# Side-chain edits in a nanobody designed against the copper chaperone PCu(A)C

The target was the copper chaperone PCu(A)C from an uncultured Campylobacter species, possibly one domain of the full protein: MIKKSMFIFGLLSSFIFANDIRISDAFAFESPTNSKHGAVFLKIENVGDKDINLIKASSNISDNVELHTHSDENGVIRMIKVDKMTIKAKSSLELKPKHEHIMLLNLKRPITKSTKIQLQLAFDNKSIVTVRNIAIKSR

The starting binder was a nanobody (VHH) of 116 residues: EVQLVESGGGLVQAGGSLGLSCSASGLTGYYPIFGWYRQAPGKQREFVARILGSDYTDYADTVKGRFTISRDNAKNTVYLQMNSLKPEDTAVYYCSSEDADGNPYWGQGTLVTVSS

The predicted pose of the binder on its target:
């Protein structure tokens, strides 16, 4: 407990590396009744000096959360699971409709305006970031 | 109320193995993270392992390759399998959890003693 009052505070400020990741513009759409899946869209900013990879996500409304991208082959859009999403140093990645997104498989309930989505993102630099204020939008 | 109860601690010879378990109860809402920490005599509590969701795991460098964290969602139980134990692994091991807001919860700890 003693270190938490003085010396821990100083050591914690030296961990600015863990704060190099910024999440913004998070939203999901309401889902139709009987929809089995949902998606979360957001922006990931890497203000650090090294590339980072998003490698895992977890949510309160799905036990199976996947990272997906879209491919467009001959006018056919396909959703493809990926093992990671790279955010280059000093850059950002926008997860948006018809691009990269976080897929919520087998939703426990349909997404409605009253749904509160809680989401954690894990990166290969050992950071786990909570996504706050996920807006629910109408379709 | 959230309660985390560790078991499986004890005395083991160096090179041996020991399995810890943590029974969780009173979990209302969403608890994305479970973990293990340890505190050796005269030292600060240190991170050992954590699990996000059911299968994303992260380990301290000092235990990587020797320790394995796992979770049984049906039993609300988190495990720490410890292999190739060293005297330096002697510590009180604490189970932990975090809710979605990052609030920590701790168990009472279980003592692991590794003799040379």
């Amino acid at each position: 407990m003693i270190k938490k009052s003085m010396f821990i505070f100083g050591l914690l400020s030296s961990f600015i590396f863990a704060n190099d990741i910024r999440i913004s513009d998070a939203f999901a759409f309401e889902s139709p009744t009987n929809s089995k899946h949902g998606a979360v869209f957001l922006k990931i900013e890497n203000v650090g000096d090294k590339d980072i990879n998003l490698i895992k996500a977890s949510s309160n409304i799905s036990d199976n959360v996947e990272l997906h991208t879209h491919s467009d082959e001959n006018g056919v859009i396909r959703m493809i699971k990926v093992d990671k999403m790279t955010i280059k140093a000093k850059s950002s990645l926008e997860l948006k409709p018809k691009h990269e997104h976080i897929m919520l498989l087998n939703l426990k309930r349909p997404i409605t305006k009253s749904t509160k989505i809680q989401l954690q993102l894990a990166f290969d630099n050992k950071s786990i970031v909570t996504v706050r204020n996920i807006a629910i939008k109408s379709r | 109320e959230v309660q985390l109860v560790e078991s499986g601690g004890g005395l083991v010879q160096a090179g041996g193995s020991l399995g810890l378990s943590c029974s969780a109860s009173g979990l209302t809402g969403y608890y994305p993270i479970f973990g293990w920490y340890r505190q050796a005599p005269g030292k600060q509590r240190e991170f050992v392992a954590r699990i996000l969701g059911s299968d994303y795991t992260d380990y301290a460098d000092t235990v990587k390759g020797r320790f394995t964290i796992s979770r049984d969602n049906a039993k609300n139980t988190v495990y720490l399998q410890m292999n190739s134990l060293k005297p330096e692994d002697t510590a009180v091991y604490y189970c932990s959890s975090e809710d979605a807001d990052g609030n920590p919860y701790w168990g009472q700890g279980t003592l692991v003693t590794v003799s040379s």

The site comprised target strand residues around K56, S58, Q120, K126 and I128, flanked by loop residues such as N60, Q118 and R132. In the binder's CDR1, Y30 hydrogen-bonded to target S58, S59 and Q120. CDR2 lay across target K56, K126 and I128, while D101 in CDR3 formed a salt bridge with target R132. Numbering runs sequentially along each chain, without an antibody scheme.

All structures and binding changes described here were computed from predicted interfaces, and none was measured. Each variant was built on the best design so far, called the reference, and compared with it. Edited positions always belong to the binder.

## 1. Positions 30, 50, 56 and 58

This variant combined Y to F at position 30, R to L at position 50, Y to F at position 56 and D to Y at position 58. Next to the reference, it was predicted to bind far worse, and it was discarded.

No reliable pose emerged. The edits removed the hydroxyl of Y30, the R50 side chain that hydrogen-bonded to the backbone of target K126, and the charge that paired D58 with that lysine. Losing these polar anchors together may have left the binder poorly oriented.

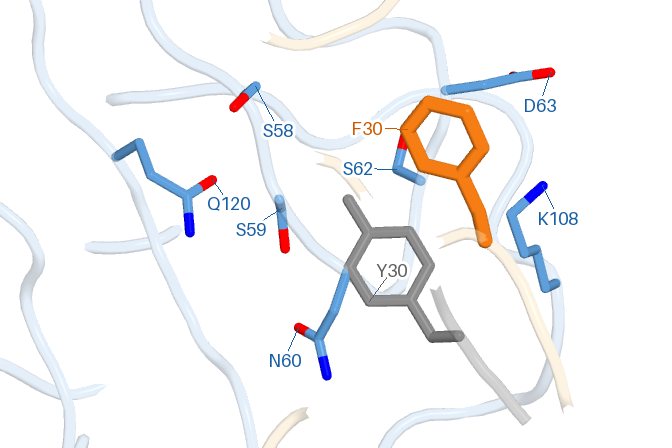
Y to F at position 30 near target S58, S59, N60 and Q120, with the old side chain gray, the new one orange and target residues blue. Each close-up shows one of several predicted models, with close polar atoms joined by dashes; the description keeps to bonds found in a majority of the models.

## 2. Positions 30 and 56

The edits were Y to Q at position 30 and Y to W at position 56. According to the structural model, they greatly decreased binding, so neither was kept.

The complex could not be placed with confidence. Glutamine can hydrogen-bond but lacks the flat ring that Y30 laid against target S59, N60 and Q118. Tryptophan added bulk where Y56 had met target I55, K56 and A122. Either change could have been responsible.

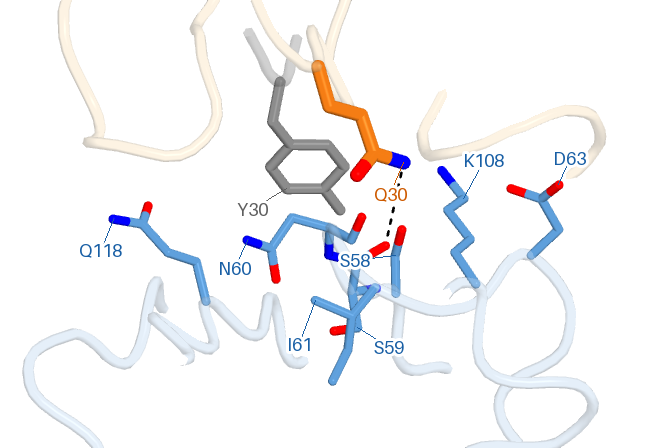
Y to Q at position 30, near target S58, S59, N60 and Q118.

## 3. Positions 30, 32, 98 and 100

This variant carried Y to W at position 30, P to N at position 32, E to L at position 98 and A to G at position 100. On this prediction, binding would be much stronger, and the variant became the reference.

W30 gave up the tyrosine's hydrogen bonds and spread over target S58, S59, N60, Q118 and Q120. N32 hydrogen-bonded to target Q120, which proline had only rested against. E98 had lacked a stable partner, whereas L98 found the hydrophobic ring of target F15. G100 merely grazed target Q118, where alanine had packed.

The pose shifted, the backbone of binder D99 bonded to target Q120, and binder D101 paired with target K116. Some CDR2 contacts disappeared, including the salt bridge from D55 to target K56. A closer fit of CDR1 and CDR3 probably outweighed these losses, although no single edit could be credited.

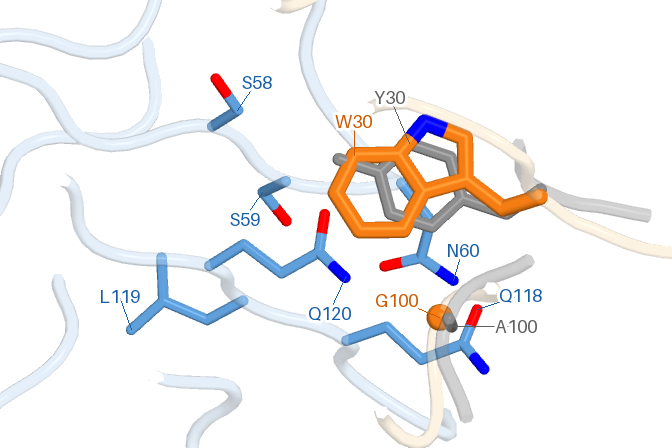
Y to W at position 30 and A to G at position 100, near target S58, N60, Q118 and Q120.

## 4. Positions 98 and 100

For L to M at position 98 with G to S at position 100, predicted binding was much lower, and the reference stood.

M98 left target F15 and only brushed target T130. S100 gained a hydrogen bond to target Q118, but binder D101 lost both its own bond to that residue and its salt bridge with target K116. The new bond apparently did not repay the disturbance to CDR3.

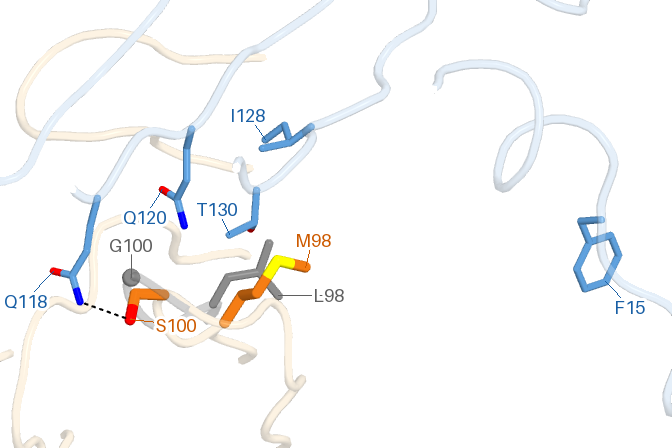
L to M at position 98 and G to S at position 100, near target F15, Q118 and T130.

## 5. Positions 56 and 100

The edits were Y to Q at position 56 and G to Q at position 100. Compared with the reference, the variant was expected to bind far worse, and it was dropped.

There was no dependable pose to inspect. Glutamine removed the ring lying against target K56, and at position 100 it put a long side chain where glycine had skimmed target Q118, Q120 and T130. Lost packing and crowding were both plausible causes.

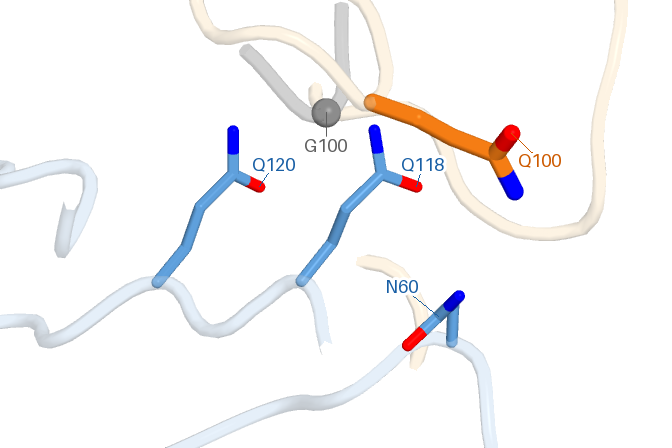
G to Q at position 100, laid onto the earlier design's pose beside target N60, Q118 and Q120.

## 6. Position 52

The single edit was L to I at position 52. According to the structural model, it increased binding, and it was carried forward.

L52 had packed against target I128, whereas I52 lay against target K56, whose long hydrocarbon stem can support a nonpolar neighbour. Isoleucine branches nearer the backbone, which may have suited this CDR2 environment, but the exchange of partners did not by itself explain the gain.

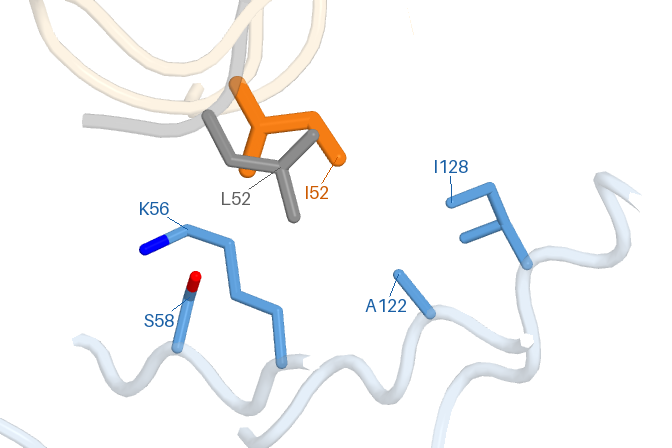
L to I at position 52, near target K56, S58, A122 and I128.

## 7. Positions 33 and 50

This variant combined I to V at position 33 with R to Y at position 50. The prediction was for stronger binding, and it became the reference.

The smaller V33 kept target I128 but released target Q120. Y50 packed against target K126 and I128 as arginine had, without the backbone hydrogen bond. Binder I52 now also reached target I128, while binder N32 lost its bond to target Q120. The pair may have improved packing around the target isoleucine while removing a positive charge beside the target lysine.

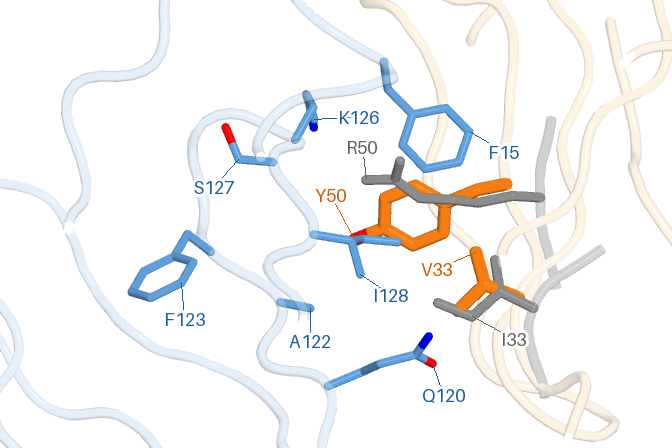
R to Y at position 50 and I to V at position 33, near target Q120, K126 and I128.

## 8. Position 96

For S to M at position 96, computed binding was about steady, and serine was retained.

S96, in CDR3, had only grazed target F15. Although the pose shifted, methionine found no lasting partner, so its extra hydrophobic surface seemed to go unused.

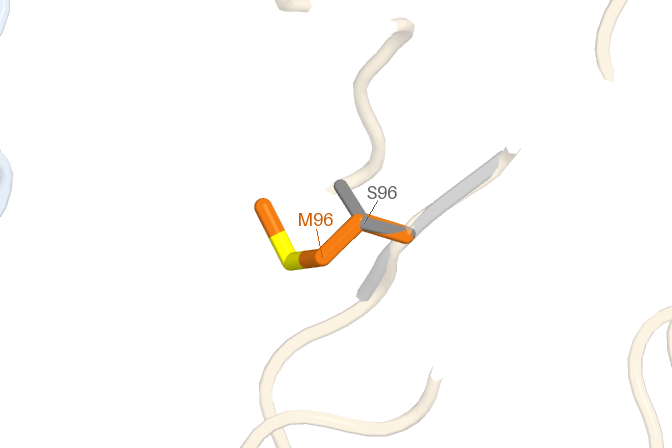
S to M at position 96, with the old binder laid onto the new pose and no target residue close enough to draw.

## 9. Position 96

With S to N at position 96, the variant was predicted to bind about as well as the reference, which stayed in place.

Asparagine also made no stable contact. Similar results for a polar and a nonpolar replacement suggested that the slight touch on target F15 mattered little.

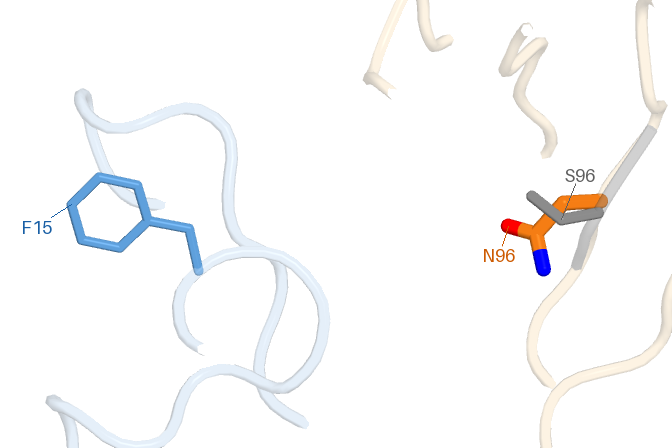
S to N at position 96, near target F15.

## 10. Positions 32, 33, 52 and 100

The edits were N to P at position 32, V to T at position 33, I to L at position 52 and G to A at position 100. In the model, they decreased binding, and none was kept.

P32 rested on target Q120 but could not replace the asparagine's hydrogen bond to target S58. T33 bonded to target Q120, and both it and L52 left target I128. A100 packed on target Q118, which lost its bond to binder D101. Binder S96 and W106 gained packing on target F15, but this apparently did not offset the losses.

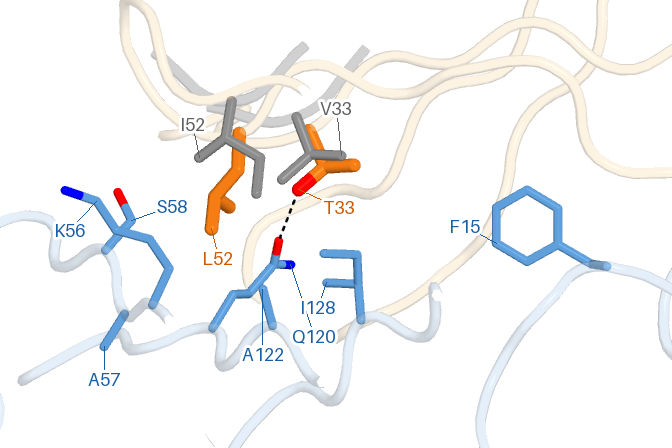
I to L at position 52 and V to T at position 33, near target K56, S58, Q120 and I128.

## 11. Position 100

The only edit was G to S at position 100. On this prediction, it would make binding weaker, so glycine stayed.

As in variant 4, serine hydrogen-bonded to target Q118 while binder D101 lost that partner. Binder N32 also lost its bond to target S58. This isolated edit suggested that glycine served the loop through its small size or backbone freedom, letting other residues engage.

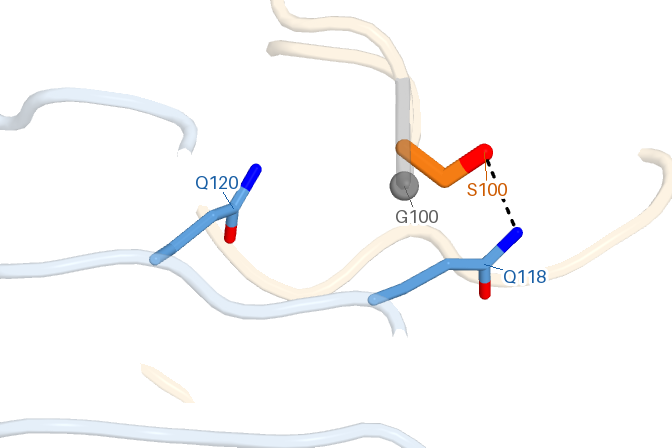
G to S at position 100, beside target Q118 and Q120.

## 12. Positions 30, 50, 98 and 100

This variant carried W to F at position 30, Y to R at position 50, L to E at position 98 and G to A at position 100. Its predicted binding was much lower, and it was discarded.

The binder adopted a different pose. F30 lay against target N60, K108 and R109, R50 had no stable partner, and A100 met target K116. E98 exchanged packing on target F15 for a hydrogen bond to target Q118 and a salt bridge with target R132. These polar gains seemed a poor substitute for the earlier packing.

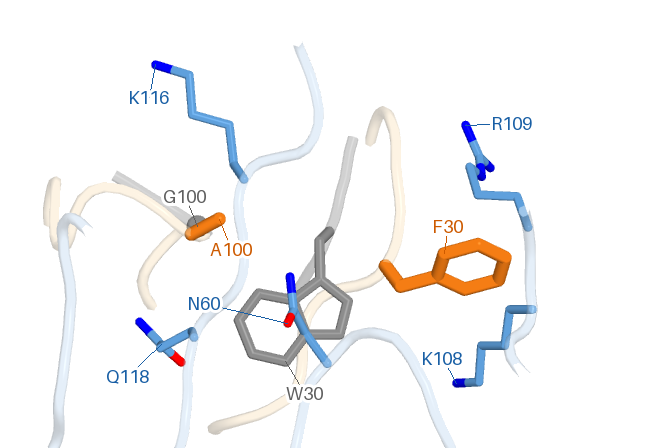
W to F at position 30 and G to A at position 100, with the old binder laid onto the new pose near target N60, K108, R109 and K116.

## 13. Position 56

With Y to L at position 56, the variant was modelled to bind worse than the reference, and tyrosine was retained.

Both side chains packed against target K56, so the contacts did not explain the difference. The tyrosine's flat ring may have covered the lysine stem better than a branched chain could.

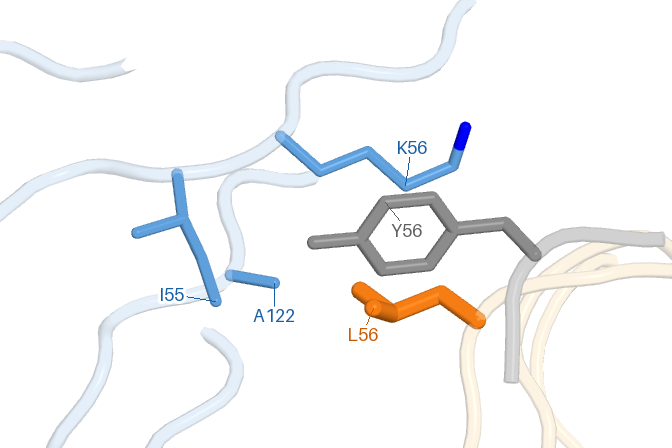
Y to L at position 56, near target I55, K56 and A122.

## 14. Positions 32, 33, 98 and 100

The edits were N to S at position 32, V to L at position 33, L to I at position 98 and G to R at position 100. According to the structural model, they sharply decreased binding, and all were rejected.

The prediction settled on no convincing pose. Arginine at the glycine position, near the positive target K116 and R132, was one plausible cause. However, the residues facing target S58, I128 and F15 had changed too.

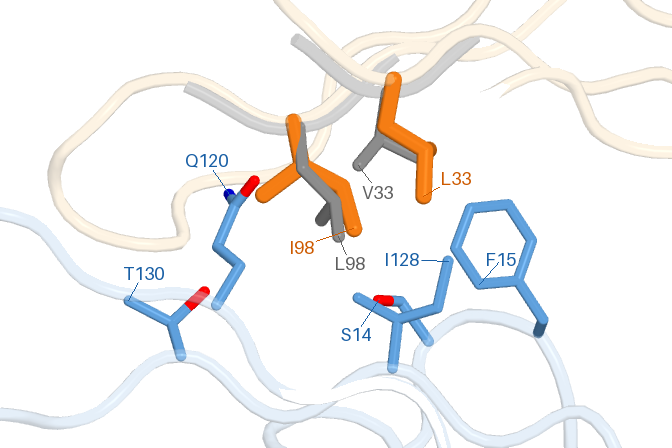
L to I at position 98 and V to L at position 33, laid onto the earlier design's pose near target F15, Q120 and I128.

## 15. Position 104

The edit was P to L at position 104. On this prediction, it would make little difference to binding, and it was not adopted.

Neither side chain held a target contact. The pose shifted, and the backbones of binder L98, D99 and G100 gained hydrogen bonds to target Q120, T130 and Q118, respectively, while binder N32 lost target S58. Additional hydrogen bonds thus brought no clear predicted benefit.

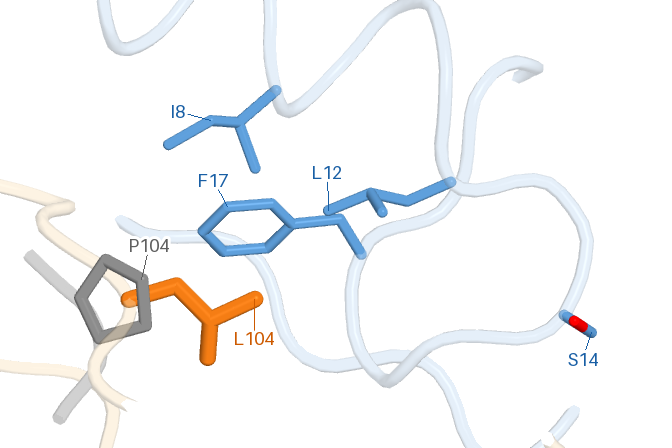
P to L at position 104, with target I8, L12, S14 and F17.

## 16. Positions 30, 32, 52 and 100

For W to M at position 30, N to D at position 32, I to G at position 52 and G to A at position 100, computed binding was far lower. The reference was unchanged.

The pose was too uncertain to interpret. The edits removed the broad ring at position 30, introduced a charge near target S58, deleted the side chain contacting target K56 and I128, and added a methyl group near target Q118. Their effects could not be separated.

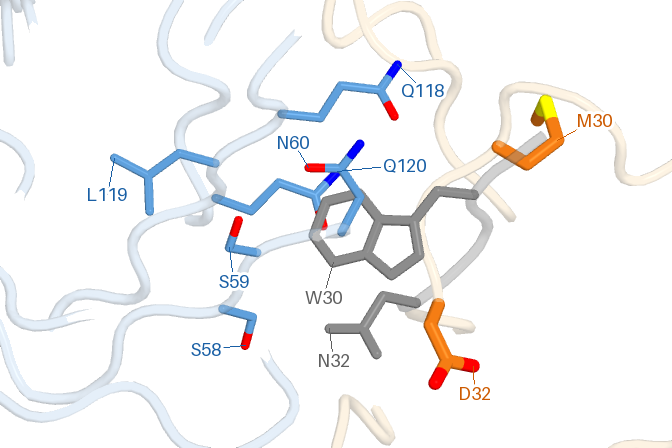
W to M at position 30 and N to D at position 32, laid onto the earlier design's pose near target S58, N60, Q118 and Q120.

## 17. Position 102

With G to F at position 102, the variant was predicted to bind far worse than the reference, and it was set aside.

G102 had lightly touched target T130 and R132. With phenylalanine the pose shifted, and the ring found no stable partner. The loop probably needed either the space or the backbone geometry that glycine allowed.

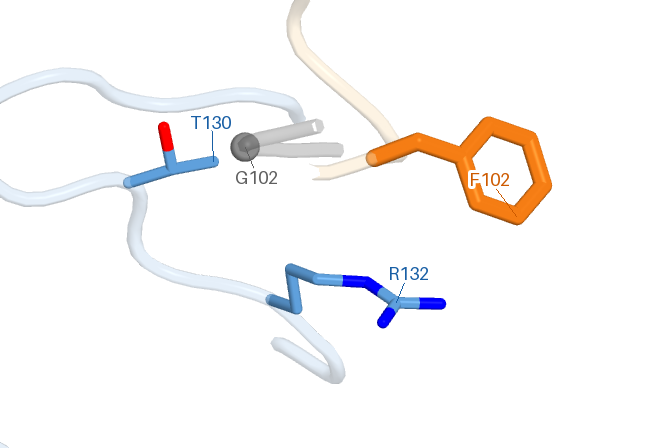
G to F at position 102, near target T130 and R132.

## 18. Positions 52 and 96

The edits were I to L at position 52 and S to A at position 96. In the model, they left binding essentially unaffected, so the reference remained.

L52 kept target K56 and exchanged target I128 for S58, while A96 made no lasting contact. Binder N32 gained a hydrogen bond to target Q120. The predicted advantage of isoleucine in variant 6 may therefore have depended on its neighbours, or been masked here by the second edit.

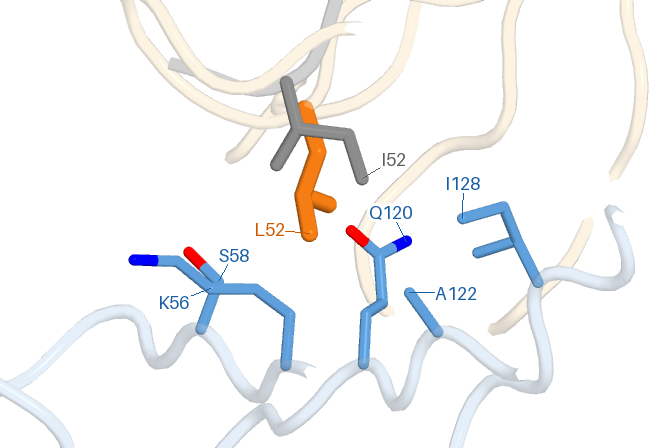
I to L at position 52, near target K56, S58, Q120 and I128.

## The final design

The best design was variant 7: EVQLVESGGGLVQAGGSLGLSCSASGLTGWYNVFGWYRQAPGKQREFVAYIIGSDYTDYADTVKGRFTISRDNAKNTVYLQMNSLKPEDTAVYYCSSLDGDGNPYWGQGTLVTVSS

It differed from the start at W30, N32, V33, Y50, I52, L98 and G100. Its interface was confidently modelled, and it was predicted to bind far better than the starting nanobody.

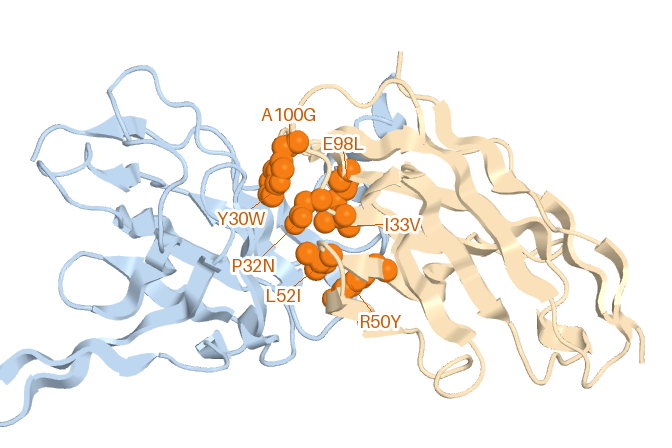
The final complex, with the target pale blue, the binder pale orange and side chains that differ from the start as orange spheres.

## What this target wants from a binder

The predictions favored a broad aromatic side chain at position 30, covering target S58 to N60, Q118 and Q120, with a small hydrogen-bonding residue at position 32. They favored nonpolar packing around target I128 from V33, Y50 and I52, tyrosine at position 56 against target K56, and leucine at position 98 beside target F15. Several of these preferences rested only on combined edits. Aspartates at positions 58 and 101 paired with target K126 and K116, while framework Y37 and F47 contacted target F15 and K126, respectively.

The clearest changes to avoid were replacing the glycines at positions 100 and 102 and exchanging the ring at position 56 for leucine. Positions 96 and 104 tolerated the edits tried but offered no predicted gain. Overall, the predictions favored well-fitted packing and a compact CDR3 over new polar contacts that displaced existing ones.